The target was a bacterial STAS/SEC14 domain-containing protein.

Target sequence: MTIIFKEIEIVEEGKLIHLTIAGKLEKEDYDIFAPKIDQQIKQYGKINLLVELIDFHGWTAGAAWEDTKLGVRHFNDIERLAIVGDKTWEKGMAYFSKAFTLAKVRYFDISERDEAEAWIREAQ

Starting minibinder sequence: SEEEEAAAAERAALRRVLDRVAEFAEYMRRRARRAARDLDPDPNEPLAPISLSDMGLDPRDPEIYEFVEDADEIVAEKRREIAEAEQ

Predicted complex (target, then binder):
Amino acid sequence: MTIIFKEIEIVEEGKLIHLTIAGKLEKEDYDIFAPKIDQQIKQYGKINLLVELIDFHGWTAGAAWEDTKLGVRHFNDIERLAIVGDKTWEKGMAYFSKAFTLAKVRYFDISERDEAEAWIREAQ
Amino acid sequence: SEEEEAAAAERAALRRVLDRVAEFAEYMRRRARRAARDLDPDPNEPLAPISLSDMGLDPRDPEIYEFVEDADEIVAEKRREIAEAEQ
Repeated sequence: MTIIFKEIEIVEEGKLIHLTIAGKLEKEDYDIFAPKIDQQIKQYGKINLLVELIDFHGWTAGAAWEDTKLGVRHFNDIERLAIVGDKTWEKGMAYFSKAFTLAKVRYFDISERDEAEAWIREAQ
Repeated sequence: SEEEEAAAAERAALRRVLDRVAEFAEYMRRRARRAARDLDPDPNEPLAPISLSDMGLDPRDPEIYEFVEDADEIVAEKRREIAEAEQ
């Protein structure tokens, strides 16, 4: 029996935040992880963000707006943002996020997860 | 001074980010208006870098209107703050 859940996991390692997201990203989900990003930036000044999309079913326009606001609020507070996914349109999400931040943004296919992690850790 | 130059550079970078938000909000508005009329994208309008579907966004999502309206307000507010800081 296969059970599909919405799940958001947050792992904090110093100035690195690793988000793992499964399911569909909605506006209200930013209430879970945006404050943690705010707090980490307050503590470390500039952070790195690794976002891993697993069994990801897209996002609403409200979620995209919350993402945009977070990016603008912290436009110079993120050094590297890696997005790991397995679908072509998830690469477009990385392009979208790149427009609203000064962070270096890269998309990695799931087969390149080790490369994503190495690239993020170069900035640690 | 170095501090004044750094602050000016940061304001300039924020201004460019706000310009992109405004541009994208306008693009979303145009696509949502045409989708609401069951029209394809206008072949004569400037192309966005990628389509809404390539970003995982549905042009019929009613939340687009909230996005666009809020973006207009926030961009205007932030632009005023930058202008005041440069007095």

Nothing here was measured: the structures were computed, and each effect comes from comparing predicted interfaces.

## Design 1: L14→F, R20→D, I64→F

In the binder's first helix, L14 packed on target F75, while R20 lay against target A99 and F100 and hydrogen-bonded to the A99 backbone. I64, in the second helix, grazed target A61. The variant carrying L14→F, R20→D and I64→F was predicted to be a badly compromised binder, so the starting design stayed.

F14 added target V72 and F64 packed on target A61, but D20 lost the hydrogen bond and binder F67 left target A64 and F96. Aspartate cannot donate a side-chain hydrogen bond as arginine can, which may have contributed.

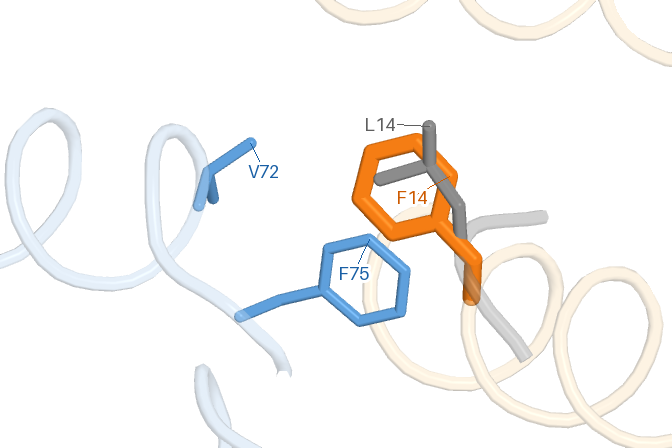
L14→F near target V72 and F75, with the old side chain gray, the new one orange and target residues blue. These views use one predicted model apiece and draw its polar contacts as dashes; some don't hold up in repeat predictions, and the text doesn't count them.

## Design 2: E63→N

Binder E63, in the second helix, packed on target A61 and G62 and hydrogen-bonded to T60 and the G62 backbone. With E63→N in place, the binder fell far short of the starting design in the prediction.

N63 only brushed target A61, and binder E66 lost its salt bridge to target K27. The shorter, neutral side chain probably could not replace a carboxylate at the start of a target helix, where exposed backbone NH groups favor negative charge.

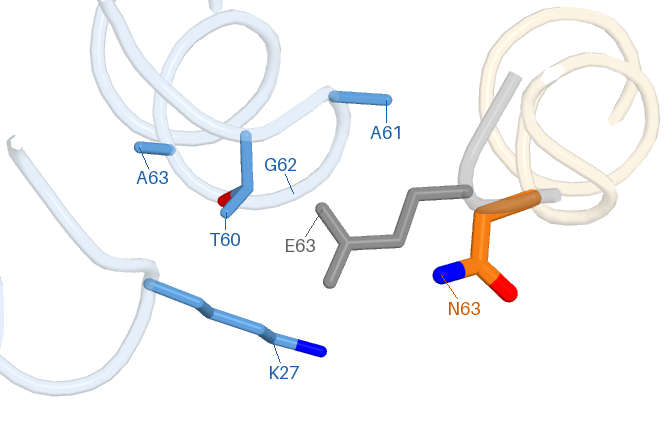
E63→N with target K27, T60, A61, G62 and A63.

## Design 3: D61→N

D61, in the binder's loop, rested on target A61 and hydrogen-bonded to its backbone. When D61→N was introduced, predicted binding declined sharply.

N61 made no lasting contact, and binder E63 let go of target T60 and A61. Asparagine is almost the same size as aspartate, so the charge, or the stronger hydrogen bond it allows, likely mattered.

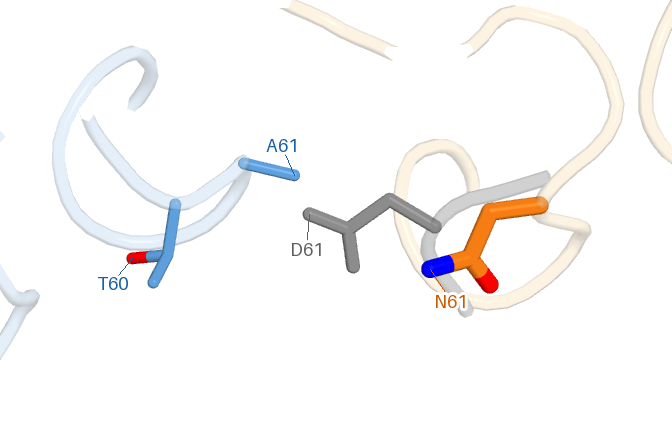
D61→N beside target T60 and A61.

## Design 4: L57→V, E63→F, A71→S

Binder loop residue L57 packed on target W59 and A64, E63 bonded to target T60 and G62, and A71 in the second helix sat against target W65. Variant L57→V, E63→F, A71→S was modelled as a much poorer binder.

The model could not place it reliably, leaving no contacts to interpret. Losing the E63 carboxylate was a plausible cause given design 2, though the other substitutions may have added to it.

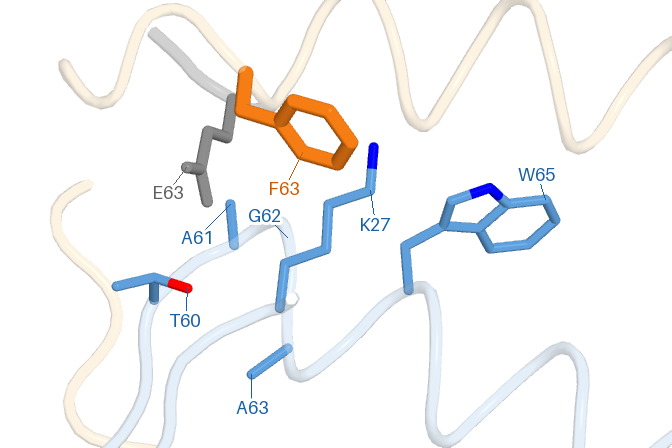
E63→F among target K27, T60, A61, G62, A63 and W65.

## Design 5: M55→L

M55, in the binder's loop, packed on target G92 and F96 and hydrogen-bonded to W59 through its own backbone. With M55→L in place, the binder roughly matched the starting design in the prediction, and the substitution was not kept.

L55 retained the hydrogen bond and target F96 but left G92, while binder F67 also came off F96. A backbone bond needs no particular side chain, and leucine apparently supplied enough hydrophobic surface.

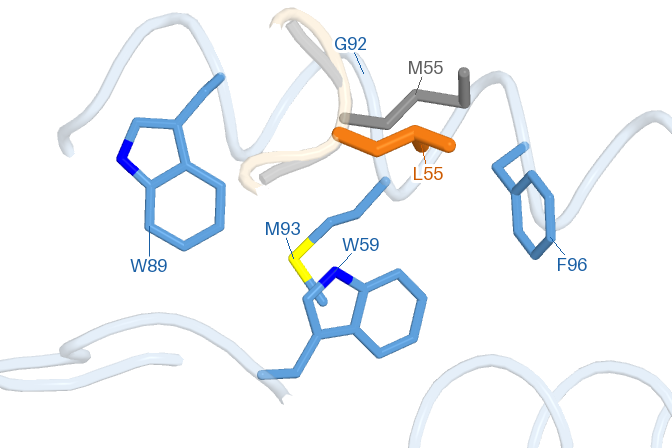
M55→L with target W59, W89, G92, M93 and F96.

## Design 6: R20→L, I50→R, D61→F

Binder R20 and D61 bonded to the target backbone at A99 and A61, respectively, and loop residue I50 packed on target G92 and Y95. When R20→L, I50→R and D61→F were introduced, predicted binding fell steeply.

No trustworthy complex emerged. The set removed two hydrogen-bonding side chains and put a charge on a hydrophobic patch, and any of these could have hurt.

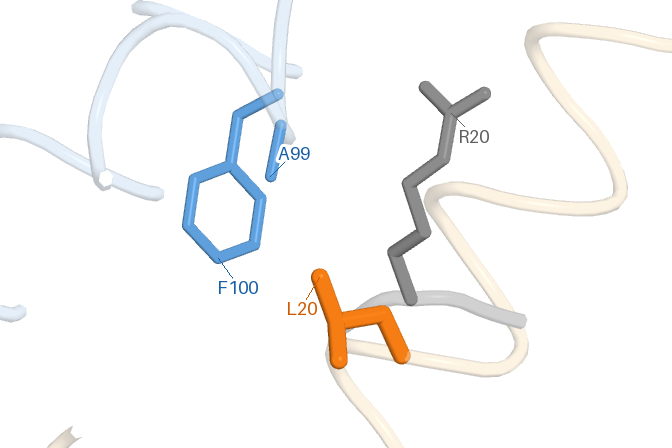
R20→L next to target A99 and F100.

## Design 7: E10→Y, D61→L, F67→L

E10, in the binder's first helix, packed on target F75 and hydrogen-bonded to N76. Binder D61 held the target A61 backbone, and F67 in the second helix packed on target A64, W65 and F96. Variant E10→Y, D61→L, F67→L behaved as a severely weakened binder in the model.

Its position on the target was again uncertain. Since even asparagine had been a poor replacement for D61, leucine there may have been enough to explain the drop.

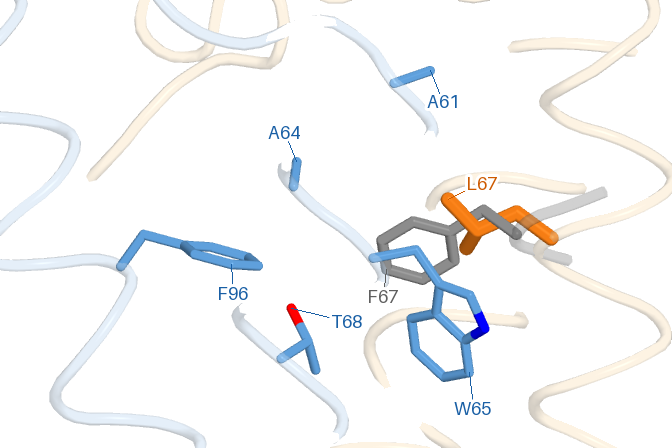
F67→L with target A61, A64, W65, T68 and F96.

## Design 8: A71→I

Binder A71 put its methyl group against target W65. With A71→I in place, the binder was predicted to underperform the starting design by a wide margin.

I71 kept W65 and added target T68, but binder L57 left target W59 and binder D61 lost its bond to target A61. The branched side chain may have been too bulky, shifting the binder away from more valuable contacts.

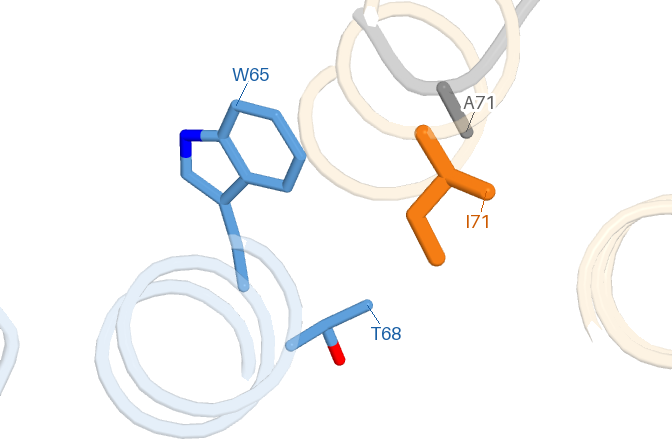
A71→I against target W65 and T68.

## Design 9: V17→T, S53→D, G56→A

V17, in the binder's first helix, packed on target F100. In the loop, binder S53 grazed target W89, and G56 grazed target W59 and W89. When V17→T, S53→D and G56→A were introduced, predicted binding declined.

T17 still touched target F100, A56 packed on target W89, and D53 found no stable partner. Binder E10 lost its bond to target N76. Added polarity beside aromatic rings or lost glycine flexibility could have been responsible, but these were not tested separately.

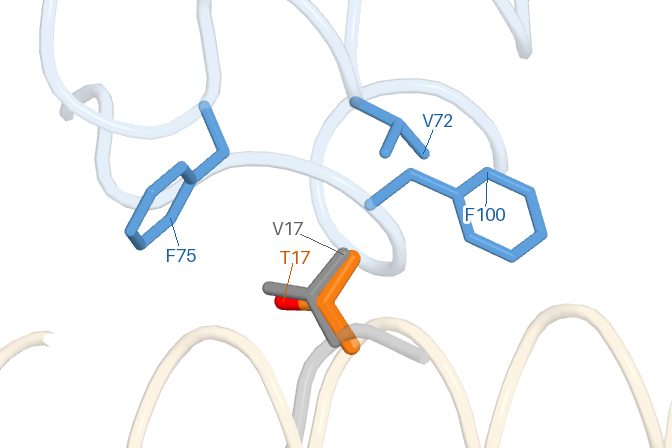
V17→T near target V72, F75 and F100.

## Design 10: F67→E

The ring of binder F67 lay against target A64, W65 and F96. Variant F67→E was predicted to be a far weaker binder than the starting design.

E67 formed a salt bridge with target K27, packed on A61 and G62, and bonded to W65 through its backbone. Meanwhile, binder D61 lost target A61 and binder E63 lost its bond to T60. The new acid seemed to abandon the hydrophobic patch and compete for a site the existing acids already served.

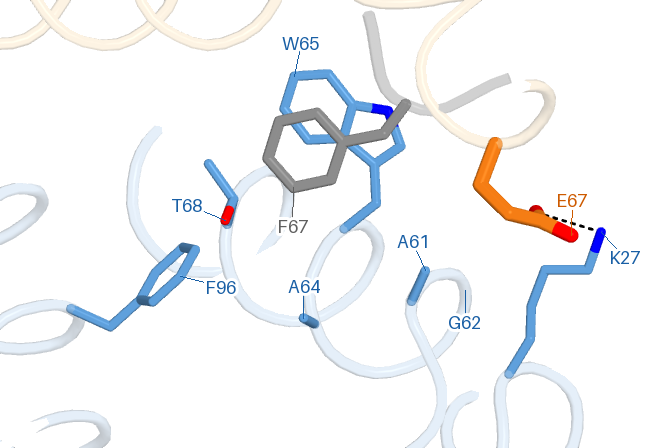
F67→E with target K27, A61, G62, A64, W65, T68 and F96.

## Design 11: I64→V

Binder I64 made only glancing contact with target A61. With I64→V in place, the binder did much worse than the starting design in the prediction.

V64 packed on target A61, yet binder D61 lost that residue and binder E63 lost its bond to target T60. The contacts did not show why removing one carbon cost so much. Isoleucine may have helped position the neighboring acids.

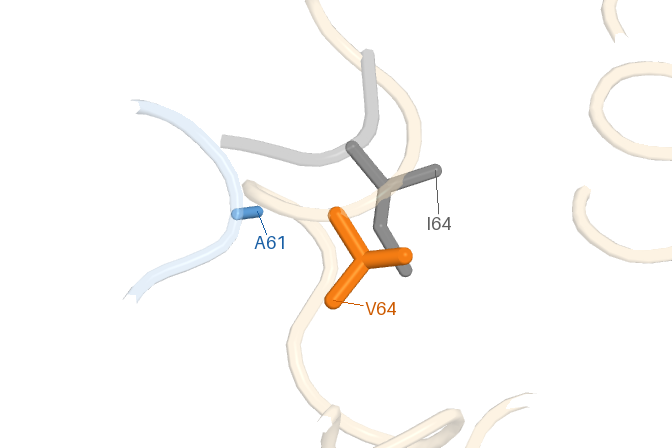
I64→V beside target A61.

## Design 12: R20→N

Binder R20 packed on target A99 and F100 and hydrogen-bonded to the A99 backbone. When R20→N was introduced, predicted binding improved, making this the best design so far.

N20 preserved those contacts, suggesting that a hydrogen-bond donor was useful here and a positive charge unnecessary. Binder I50 gained target K91, and binder D54 formed a salt bridge with it. Binder M55 traded target F96 for Y95, and F67 also left F96. The gain may have come from this reseating or from the smaller, less flexible side chain.

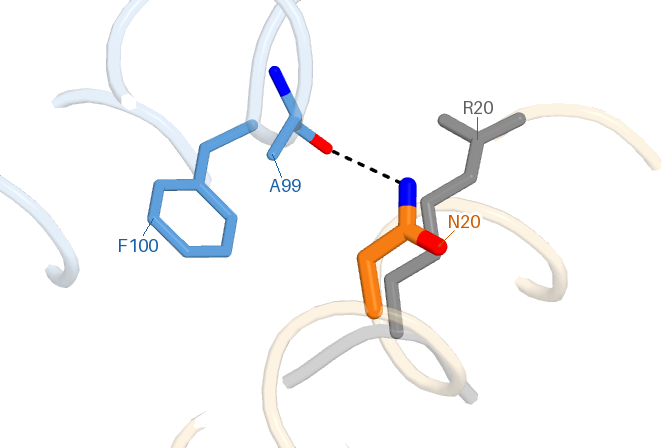
R20→N at target A99 and F100.

## Design 13: F67→Y

In the N20 background, binder F67 packed on target A64 and W65. Variant F67→Y was modelled as a weaker binder than the best design so far and was dropped.

Y67 kept both contacts and hydrogen-bonded to target T68, but the loop's new contacts with target K91 and Y95 disappeared. Accommodating the hydroxyl apparently cost more than its bond returned.

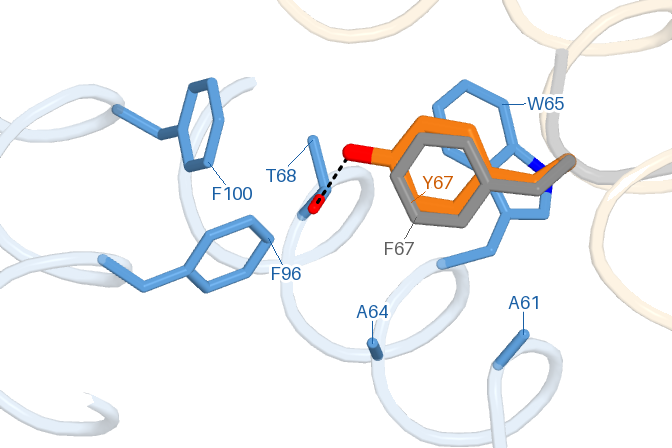
F67→Y among target A61, A64, W65, T68, F96 and F100.

## Design 14: E10→R, M55→F, F67→Y

Binder E10 contacted target F75 and N76, and F67 contacted target A64 and W65. Binder M55 packed on target G92 and Y95, with its backbone bonded to W59. With E10→R, M55→F and F67→Y in place, the binder was predicted to trail the best design so far by a long way.

R10 kept target F75 but lost the N76 bond. F55 packed on target G92 and F96 without the W59 bond, and Y67 again bonded to target T68. Tyrosine had already been unfavorable alone, and the lost hydrogen bonds may have deepened the decline.

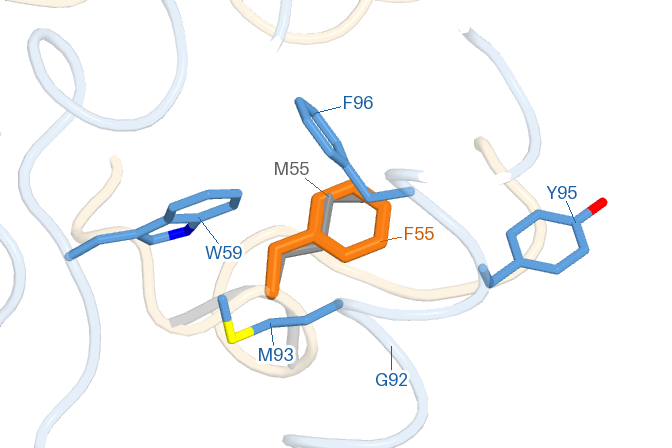
M55→F with target W59, G92, M93, Y95 and F96.

## Design 15: V17→I

Binder V17 packed on target F100. When V17→I was introduced into the best design so far, predicted binding held about steady, so valine stayed.

I17 additionally reached target F75, T101 and L102, but binder N20 stopped packing on target A99 and the salt bridge from binder D54 to target K91 went. The gains and losses seemed to cancel.

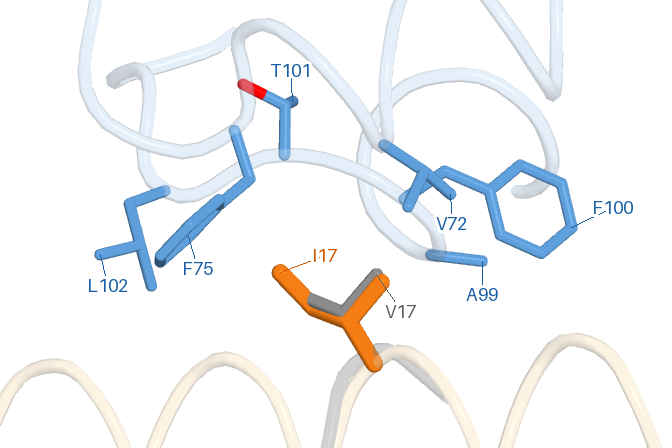
V17→I with target V72, F75, A99, F100, T101 and L102.

## Design 16: I50→L, M55→F, I74→L

Binder I50 packed on target K91 and Y95, and M55 on target G92 and Y95. I74, in the second helix, lay against target W65 and K69. Variant I50→L, M55→F, I74→L was predicted to be an improved binder, and all three substitutions were kept.

L50 retained target K91, and L74 kept target W65 while exchanging K69 for V72. F55 spanned target G92, Y95 and F96, this time with the backbone bond to W59 intact. Better hydrophobic fit plausibly outweighed the loss of the K91 salt bridge. No single substitution could be credited, especially as F55 had also appeared in design 14.

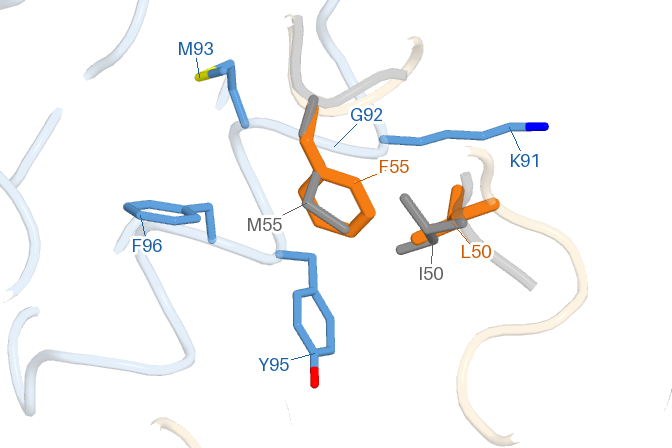
M55→F and I50→L with target K91, G92, M93, Y95 and F96.

## What this target wants from a binder

The best design overall was design 16, which carried R20→N, I50→L, M55→F and I74→L. It had a confidently modelled interface and was predicted to bind better than the start.

Final sequence: SEEEEAAAAERAALRRVLDNVAEFAEYMRRRARRAARDLDPDPNEPLAPLSLSDFGLDPRDPEIYEFVEDADELVAEKRREIAEAEQ

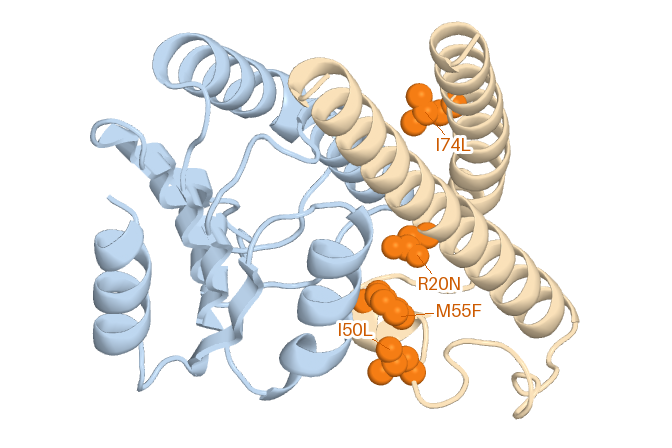
The final complex, with the target pale blue, the binder pale orange and side chains that differ from the start as orange spheres.

The predictions favored hydrophobic coverage of the target's aromatic residues, held in place by well-positioned hydrogen bonds. In the binder's first helix, L14, V17, V21 and F24 covered target F75, F96 and F100, with isoleucine also tolerated at 17. E10 bonded to target N76, and the neutral donor N20 was preferred to arginine at the target A99 backbone.

In the loop, the predictions favored nonpolar residues at binder positions 50, 55 and 57, facing target K91, Y95, F96 and W59. Methionine, leucine and, in the right context, phenylalanine all fitted at 55. Around target W65, they favored binder F67, a small A71 and an aliphatic residue at 74.

The acids at binder 61 and 63, facing the start of the target helix at A61 and G62, were especially sensitive, and every design replacing either one or the adjacent I64 was predicted to bind much worse. The predictions also argued against polar groups at 67 and extra bulk at 71, where new local contacts came at the expense of established ones elsewhere.